Computed effects of substitutions in a nanobody facing a GMP/IMP nucleotidase

The target was the GMP/IMP nucleotidase from unclassified Porticoccaceae. The chosen site poses a mixed chemical problem. Its helices present aromatic and aliphatic side chains beside acidic and basic ones, while the neighboring loops are rich in small polar residues and exposed backbone. A binder must therefore bury greasy surface without stranding charges, and must also satisfy the polar loops. The starting binder was a nanobody whose three CDRs all reach the site. Every structure here was modelled, and every statement about binding is a computed forecast, not a laboratory result. Each design was made from the best one so far, called the baseline, and compared with it. Residues are numbered sequentially along each chain shown.

Target sequence: MNIDWQNIDTVLLDMDGTLLDLHFDNFFWLEHLPKRYAAQNQDSDGDVIDSLRQQLFDKQGTLEWYCTDYWSSQLGVNIIALKQEISHLINERPQAYSFLKAIKAHQKKCVLITNAHPDAVALKFSVTRIEPLFDKVISSHQYGHPKEAQEFWRRLQGECPFDPERTLFIDDSESVLSAAKAYGIAHLLSIAKPDSQRASVTSTQFNSVSNFSEILSTAGGQ
Starting nanobody sequence: QVQLQESGGGLVQAGGSLRLSCAASGRIFDVLAIGWFRQAPGKEREFVAAVIWEDGITYNADSVKGRFTISRDNAKNTVSLQMNSLKPEDTAVYYCAATNHYRLLAGDFGYWGQGTQVTVSS

Here is the predicted structure of the unmutated complex.
Amino acid sequence: MNIDWQNIDTVLLDMDGTLLDLHFDNFFWLEHLPKRYAAQNQDSDGDVIDSLRQQLFDKQGTLEWYCTDYWSSQLGVNIIALKQEISHLINERPQAYSFLKAIKAHQKKCVLITNAHPDAVALKFSVTRIEPLFDKVISSHQYGHPKEAQEFWRRLQGECPFDPERTLFIDDSESVLSAAKAYGIAHLLSIAKPDSQRASVTSTQFNSVSNFSEILSTAGGQ
Amino acid sequence: QVQLQESGGGLVQAGGSLRLSCAASGRIFDVLAIGWFRQAPGKEREFVAAVIWEDGITYNADSVKGRFTISRDNAKNTVSLQMNSLKPEDTAVYYCAATNHYRLLAGDFGYWGQGTQVTVSS
Repeated sequence: MNIDWQNIDTVLLDMDGTLLDLHFDNFFWLEHLPKRYAAQNQDSDGDVIDSLRQQLFDKQGTLEWYCTDYWSSQLGVNIIALKQEISHLINERPQAYSFLKAIKAHQKKCVLITNAHPDAVALKFSVTRIEPLFDKVISSHQYGHPKEAQEFWRRLQGECPFDPERTLFIDDSESVLSAAKAYGIAHLLSIAKPDSQRASVTSTQFNSVSNFSEILSTAGGQ
Repeated sequence: QVQLQESGGGLVQAGGSLRLSCAASGRIFDVLAIGWFRQAPGKEREFVAAVIWEDGITYNADSVKGRFTISRDNAKNTVSLQMNSLKPEDTAVYYCAATNHYRLLAGDFGYWGQGTQVTVSS
């Protein structure tokens, strides 16, 4: 699948699972945080780790689930410091940097839009090369609505005007892509392999990309 | 690439039991989670149950807790949903789905099976 750059003025991009390897996030929430929390609370029977897993599960689909401050307060830990312990797992997905350079070479507006908390964004920018390649960086926390809500898209339109019919949006989340489609974004792509340690899972609803080289329409510049 | 095929749907009387199976092809143990969702006519897909493949940790929706049990069989590359004490409200198309995302919301599952009908008569 090739992008028809003539029909695109704006590229909206997700961060985790799209530009950056989701392995960091999956490992943090499923393994690192539970183990560190259990150790801090001297969990000998697994009751503490099970309670934590239930708390995380119960918050799915809420804004608090994405909020590092919420979890730091609820759990009595420093979530960002715990993420820093495994920052070596923060990596760009294959050809993500090359794709960002291609957007800039085609002179398209490039906006990062993420549900990640600004502190998590700052950490990920500090260990990757991607920050300078965006014209704008927007965390959904600034609007108080996640990307799954139509209010996010209305606020984004007000802050960063774009033509939905000439906008490409790439995200690894089916519910986010569905919200963007409902808002009227014309060009939507999913990510088939957001986690480098897991098999590809091709979307049944959206065209999927595993590697950004699949959608580069021109020979590499440099 | 993972492919999913559901089986075991059918008609059952209220109070009865049914066992759904999801056969996966490809490298199912390389996905993070396999789950079951259901969709009644005119309603949104809702989460039923999921298993984290690597460690076997399971989650159930409140509406089916204590009645439904999800299980995996690594040797057969299958995931099963044992449904007991069935109610007419459990009538739906049941879908098996796979994700590489920790969040177990329908919007984080990227690949879906074709679905199998479960009908619970009163």

The first substitution was Phe109Tyr, in CDR3. It was predicted to leave the binder's hold on the target tighter than the baseline's. Phe109 had only marginal contact with target Glu174, and Tyr109 was placed much the same way. The recorded gains lay at binder Leu105, which now packed on target Phe57 and made a backbone hydrogen bond to Gln60. The contacts at position 109 itself do not explain the improvement. Tyr109 was carried forward into the new baseline.

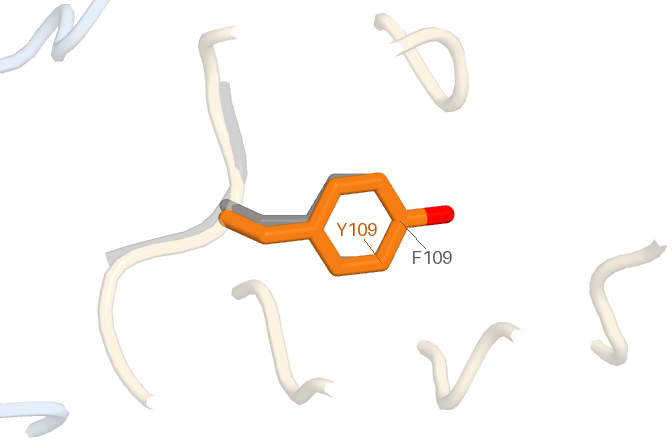
Close-up of Phe109Tyr, with the old side chain in gray and the new one in orange; no target residue, which would be blue, is close enough to be drawn. Dashes in these pictures mark polar contacts in a single prediction; the text follows the consensus of the predictions, so the two can differ.

The next design carried Leu32Ala, in CDR1. The model suggested that this substitution strongly hindered recognition of the target. In the baseline, Leu32 packed against target Leu30. No reliable pose was obtained for the alanine version, so its contacts cannot be read. The likely reason is the loss of hydrophobic bulk, since alanine offers far less side chain to cover Leu30. The baseline kept Leu32.

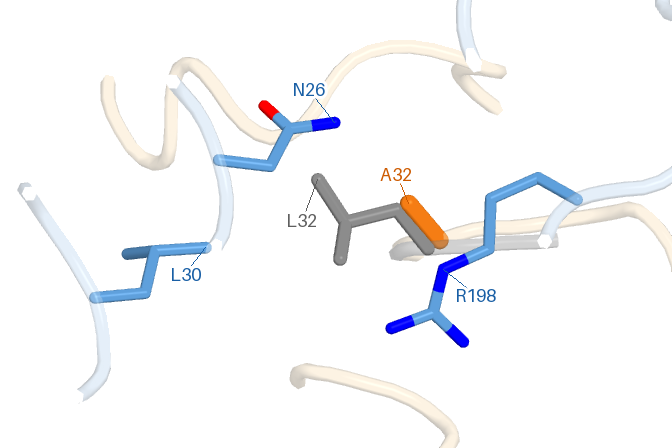
Close-up of Leu32Ala, laid onto the earlier design's pose, with target residues Asn26, Leu30 and Arg198.

Leu104His, in CDR3, followed. The predicted outcome was a complex more stable than the baseline's. Leu104 had made a backbone hydrogen bond to target Gln60; His104 instead packed on Gln60 and Gly61. Elsewhere, binder Leu32 gained packing on Asn26 and Tyr102 gained a backbone hydrogen bond to Gln60, while Tyr102 lost packing on Asp25 and Arg103 lost a hydrogen bond to Tyr66. Glu54 also came near the like-charged Glu31. A polar ring probably suits the polar surface around Gln60 better than an aliphatic chain does. His104 joined Tyr109 in the baseline.

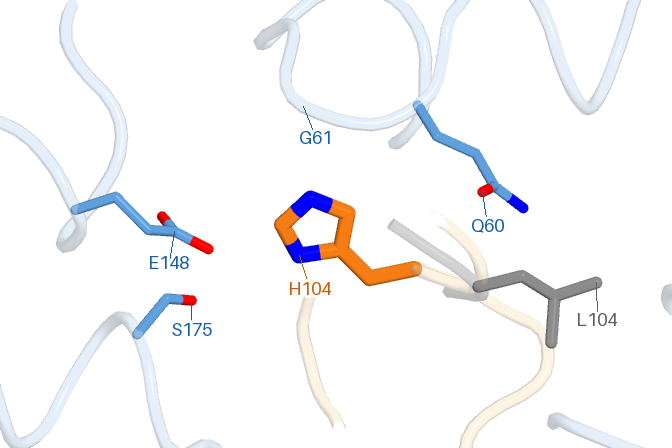
Close-up of Leu104His, with the old binder laid onto the new pose, and target residues Gln60, Gly61, Glu148 and Ser175.

Ile57Val was then tested in CDR2. Its likely effect was binding neither stronger nor weaker than the baseline's, as far as the prediction could tell. Ile57 packed on target Arg53, and Val57 did the same, with no other contact changes recorded. The two side chains are both branched, aliphatic and similar in size, which plausibly accounts for the small difference. The substitution was not carried forward, and Ile57 stayed.

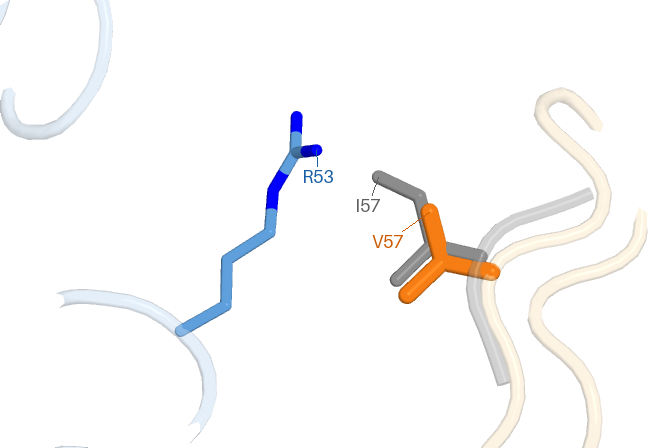
Close-up of Ile57Val beside target residue Arg53.

The same position was also given a much larger side chain, in Ile57Trp. The computed verdict was unfavorable relative to the baseline. Trp57 kept the packing on Arg53 and added Phe57 of the target. Binder Asp55 gained a salt bridge with Arg53, and Tyr102 gained packing on Asp25 and a hydrogen bond to Trp29. Against this, binder Ile52 lost its packing on Leu30, and His101 lost its packing on Asp172 and its hydrogen bond to that residue's backbone. The bulk of tryptophan may have cost more among its neighbors than it earned locally. Ile57 was retained.

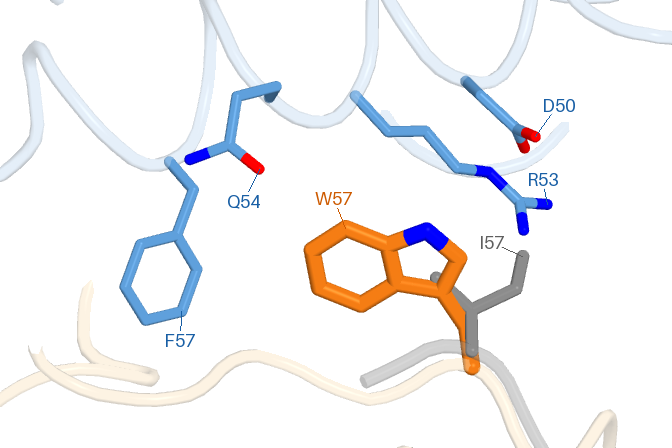
Close-up of Ile57Trp with target residues Asp50, Arg53, Gln54 and Phe57.

Val31Gln changed a CDR1 residue at the edge of the interface. It was predicted to leave the binder's hold looser than the baseline's. Val31 had only slight contact with target Arg198, Ala199 and Val201, whereas the side chain of Gln31 hydrogen-bonded to the backbone of Ala199. Binder Ala106 gained a backbone hydrogen bond to Gln60, and Asp108 packed on Glu174. Lost were the hydrogen bond from Gln1 to Thr202, the packing of Leu32 on Asn26, and the backbone pairing of Gly110 with Thr204. The new polar contact apparently did not repay these losses. The baseline was unchanged.

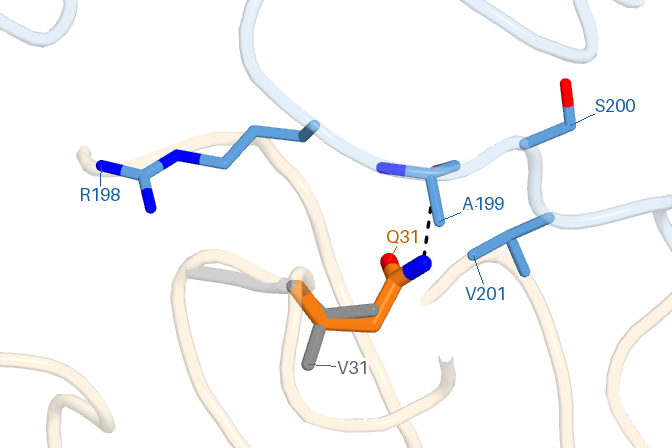
Close-up of Val31Gln with target residues Arg198, Ala199, Ser200 and Val201.

Leu32Ala was tried again, now in the baseline carrying both His104 and Tyr109. The model again suggested that it strongly hindered recognition of the target. Here Leu32 packed on target Asn26 and Arg198, and once more the alanine version gave no pose worth interpreting. The repeat agrees with the earlier inference that a larger hydrophobic side chain is needed at this position, even though its modelled neighbors had shifted. Leu32 was kept.

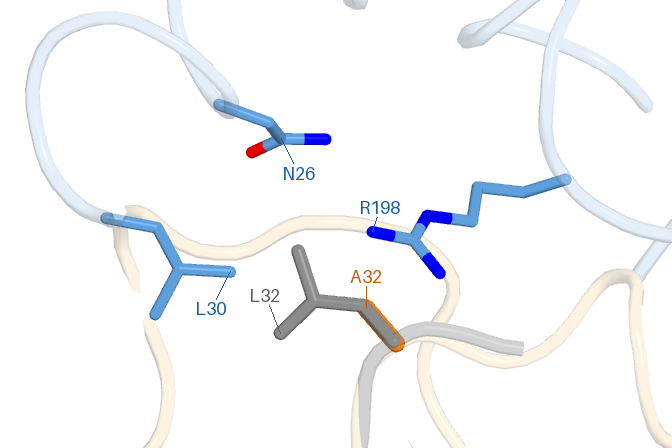
Close-up of the repeated Leu32Ala, laid onto the earlier design's pose, with target residues Asn26, Leu30 and Arg198.

Tyr102Met altered the middle of CDR3. The predicted outcome was a complex far less stable than the baseline's. Tyr102 packed on target Trp29 and Leu30 while its backbone hydrogen-bonded to Asn26 and Gln60. Met102 still packed on Trp29 and Leu30, and reached Trp65 as well, but both backbone interactions were gone. Binder Arg103 exchanged a salt bridge with Asp172 for one with Glu148 and a hydrogen bond to Tyr66, and Lys65 gained a hydrogen bond to Gln54. Ile52 lost packing on Leu30, as did Leu105 on Phe57. Greasy contact alone seemingly could not replace the aromatic residue. Tyr102 remained.

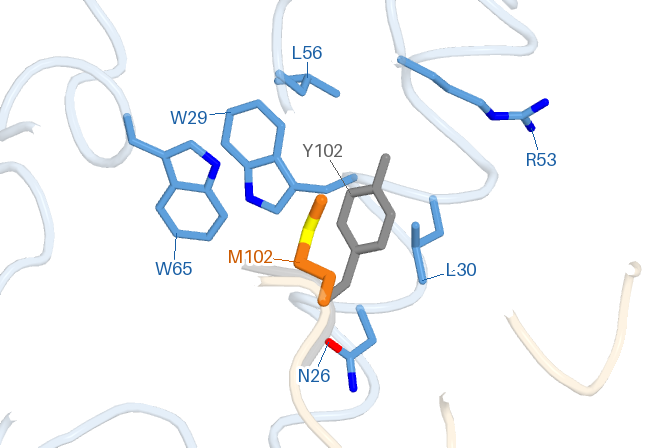
Close-up of Tyr102Met with target residues Asn26, Trp29, Leu30, Arg53, Leu56 and Trp65.

Gly110Phe placed a large aromatic side chain late in CDR3. Its likely effect was weaker predicted binding than the baseline's. Gly110 paired with target Thr204 through backbone on both sides. Phe110 lost that pairing and packed on Glu174 and Val201 instead. Binder Tyr111 gained a side-chain hydrogen bond to the backbone of Ser200, while Gln1 lost its bond to Thr202 and His101 its bond to the backbone of Asp172. Phenylalanine's size was probably poorly suited to a place where glycine let the backbones meet. Gly110 stayed.

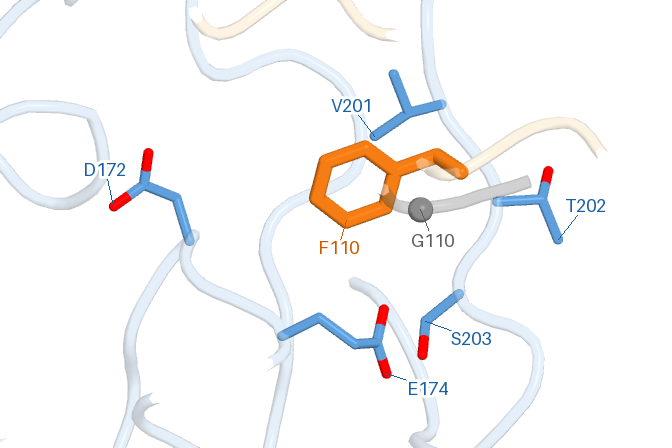
Close-up of Gly110Phe with target residues Asp172, Glu174, Val201, Thr202 and Ser203.

Tyr102Asn returned to the middle of CDR3 with a small polar side chain. The computed verdict was unfavorable, though less severely so than for methionine. Asn102 kept packing on target Leu30 but lost Trp29 and the backbone hydrogen bonds to Asn26 and Gln60. His104 gained packing on Phe57 and a backbone hydrogen bond to Gln60, and Gly107 paired with the backbone of Ser175. Arg103 lost its salt bridge with Asp172, Leu105 its packing on Phe57, and Glu54 its closeness to Glu31. The smaller, non-aromatic side chain likely covered too little of the hydrophobic patch. Tyr102 was retained.

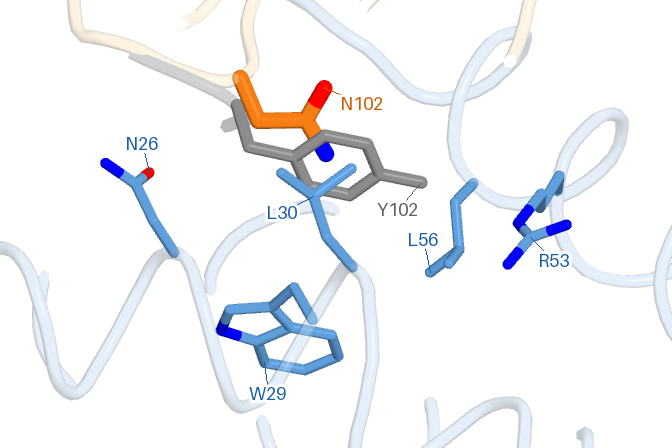
Close-up of Tyr102Asn with target residues Asn26, Trp29, Leu30, Arg53 and Leu56.

Tyr59Asp brought a negative charge into CDR2. It was predicted to leave the binder's hold much looser than the baseline's. Tyr59 packed on target Phe57, and Asp59 was still placed against the same residue; binder Tyr111 also gained packing on Thr204. The contact list therefore shows no obvious loss. The plausible reason is chemical: a small charged group is a poor partner for an aromatic ring that tyrosine can cover. The baseline kept Tyr59.

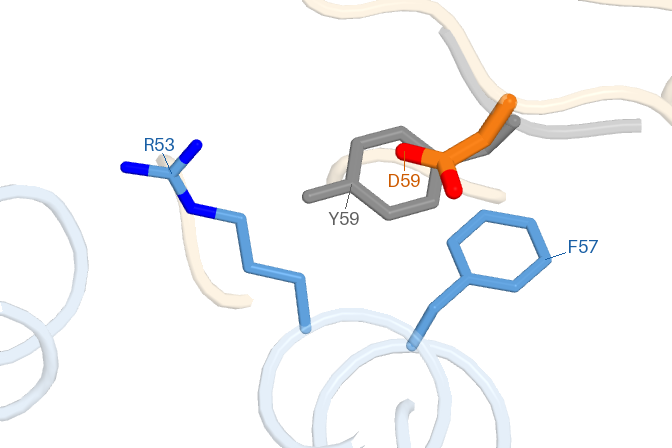
Close-up of Tyr59Asp with target residues Arg53 and Phe57.

Asn100Arg was placed near the start of CDR3. The model suggested that it strongly hindered recognition of the target. Asn100 packed on target Arg198, hydrogen-bonded through its side chain to the backbone of Ala199, and through its own backbone to Asn26. Arg100 kept only the last of these. Its side chain instead hydrogen-bonded to the backbone of Asp172, Ile191, Ala192 and Val201, and packed on Pro194 and Val201. Ala106 gained a backbone hydrogen bond to Gln60, but Asp108 lost contacts with Ser173 and Glu174, and Gly110 lost its pairing with Thr204. The much larger side chain may have disturbed a tightly fitted region despite its many new partners. Asn100 stayed.

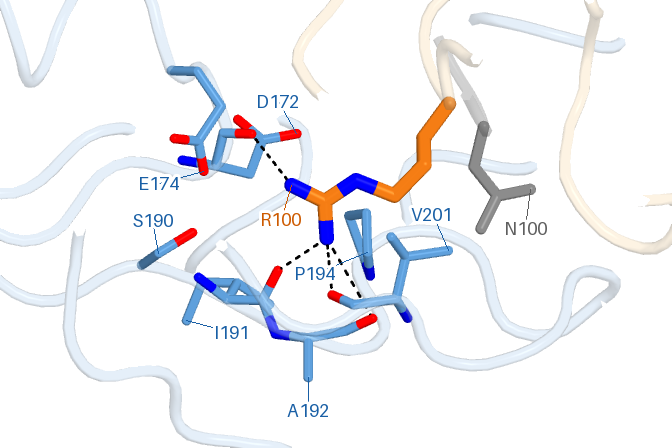
Close-up of Asn100Arg with target residues Asp172, Glu174, Ser190, Ile191, Ala192, Pro194 and Val201.

His104Phe replaced the histidine accepted earlier. The predicted outcome was a complex far less stable than the baseline's. His104 packed on target Gln60 and Gly61; Phe104 packed on Phe57 and made a backbone hydrogen bond to Gln60. Tyr102 gained packing on Asp25 and Tyr111 on Thr204, while Leu32 lost Asn26, Ile52 lost Leu30, and Arg103 lost its salt bridge with Asp172. An aromatic ring without histidine's polarity was evidently not an equivalent in the model. His104 was kept.

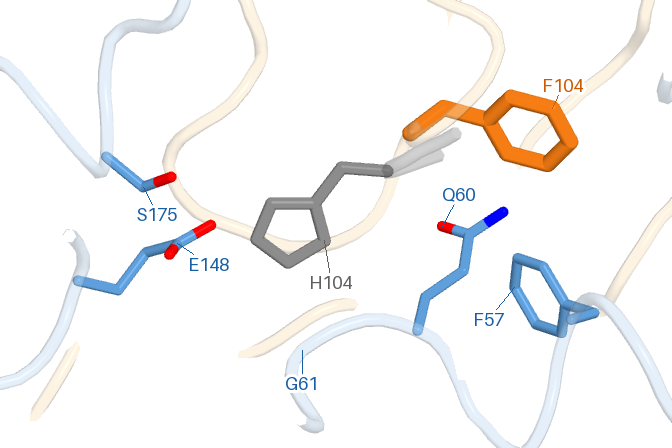
Close-up of His104Phe with target residues Phe57, Gln60, Gly61, Glu148 and Ser175.

Ala106Lys extended a short CDR3 side chain. Its likely effect was stronger predicted binding than the baseline's. Ala106 packed on target Phe57. Lys106 kept that packing, added Gln60, and hydrogen-bonded through its side chain to the backbone of Phe57 and Asp58. A long, polar-tipped chain probably allowed both kinds of contact at once. Lys106 was carried forward, alongside His104 and Tyr109.

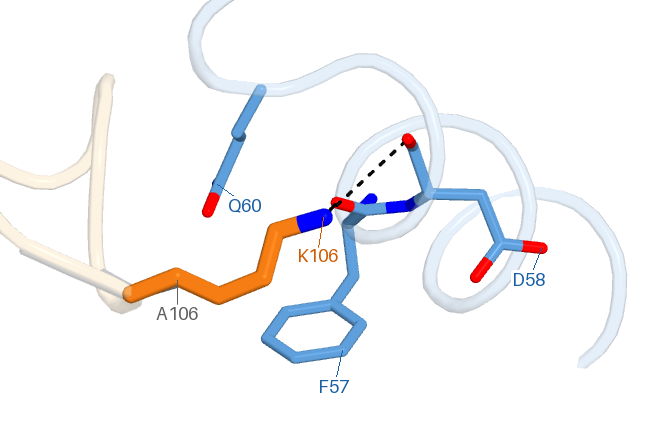
Close-up of Ala106Lys with target residues Phe57, Asp58 and Gln60.

His104Ile tested an aliphatic side chain in this new baseline. The computed verdict was strongly unfavorable. His104 now touched target Gln60 and Gly61 only lightly, whereas Ile104 packed on Phe57 and made a backbone hydrogen bond to Gln60. Tyr59 gained packing on Arg53, and Tyr102 on Asp25 and Asn26. Tyr102 lost its backbone hydrogen bond to Gln60, Ile52 its packing on Leu30, and His101 a hydrogen bond to Asp172. As with leucine and phenylalanine, a nonpolar side chain seemed less suitable here than histidine. His104 remained.

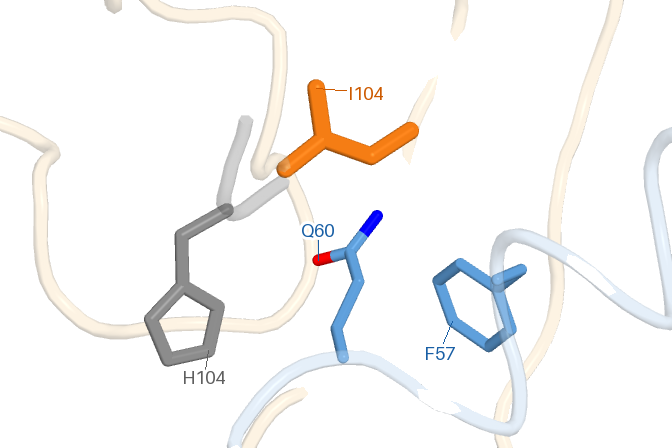
Close-up of His104Ile, with the old binder laid onto the new pose, and target residues Phe57 and Gln60.

Ile52Tyr enlarged a buried-type side chain in CDR2. It was predicted to leave the binder's hold much looser than the baseline's. Both Ile52 and Tyr52 packed on target Leu30, and the one recorded loss was the packing of binder Leu32 on Asn26. The greater size of tyrosine may have been hard to accommodate, but the contacts only partly account for so large a drop. Ile52 was retained.

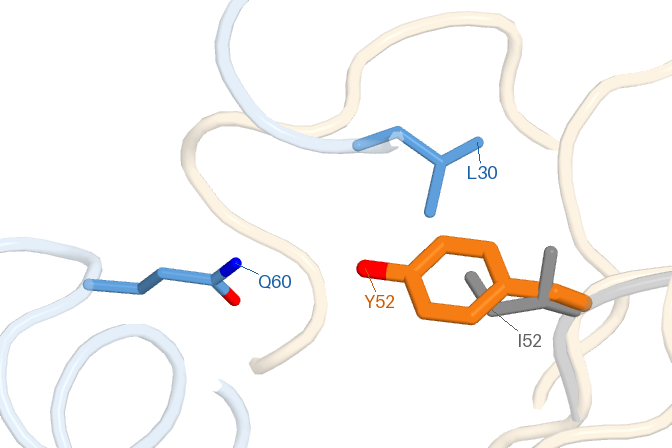
Close-up of Ile52Tyr with target residues Leu30 and Gln60.

Glu54Gln removed a negative charge from CDR2. The model suggested that it did not appreciably affect recognition of the target. Glu54 formed a salt bridge with target Arg198 but sat near the like-charged Glu31. Gln54 hydrogen-bonded to both, and binder Asp55 was no longer close to Glu31. Losing the salt bridge and relieving the repulsion may roughly have cancelled. Glu54 stayed in the baseline.

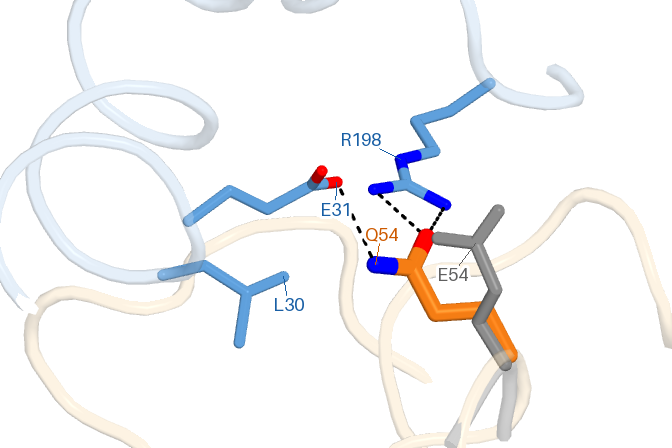
Close-up of Glu54Gln with target residues Leu30, Glu31 and Arg198.

The best design overall was therefore the one combining Leu104His, Ala106Lys and Phe109Tyr, and it was predicted to bind far better than the starting nanobody.

Final nanobody sequence: QVQLQESGGGLVQAGGSLRLSCAASGRIFDVLAIGWFRQAPGKEREFVAAVIWEDGITYNADSVKGRFTISRDNAKNTVSLQMNSLKPEDTAVYYCAATNHYRHLKGDYGYWGQGTQVTVSS

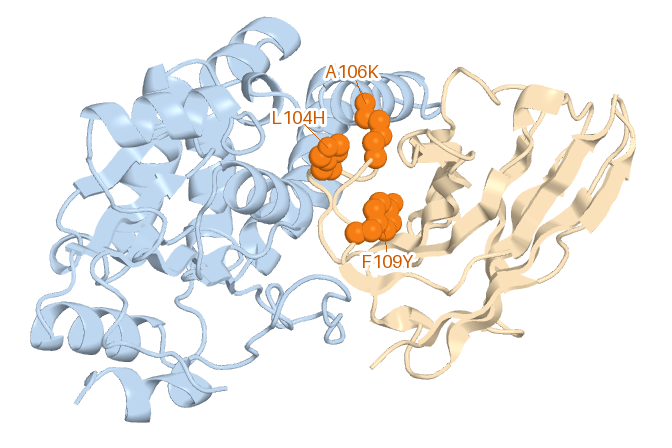
The whole final complex, with the target in pale blue, the binder in pale orange, and the side chains that differ from the start as orange spheres.

Taken together, the predictions favor a binder that covers the target's hydrophobic helices with well-sized side chains and meets its loops with polar groups and backbone. At position 32, leucine was favored over alanine in both backgrounds tested, facing Leu30, Asn26 and Arg198. At position 102, tyrosine was favored over methionine and asparagine, so an aromatic side chain over Trp29 and Leu30 appears valuable. Position 59 favored tyrosine against Phe57 and disfavored a negative charge. Position 52 favored isoleucine beside Leu30 over the larger tyrosine. Position 57 tolerated either isoleucine or valine against Arg53, but not tryptophan.

Near Gln60, position 104 favored histidine over leucine, phenylalanine and isoleucine, while position 106 favored a lysine able to reach the backbone of Phe57 and Asp58. Position 100 favored compact, polar asparagine over arginine, and position 110 favored glycine, which leaves room for backbone pairing with Thr204. Valine was preferred to glutamine at position 31, and position 54 accepted glutamate or glutamine about equally. Tyrosine at 109 was favored over phenylalanine, for reasons the contacts leave open. What to avoid, on this evidence, is oversized side chains where the fit is close, charge against the aromatic surface, and new contacts bought by giving up established ones. Most of these lessons rest on only one or two substitutions per position, and all await experimental testing.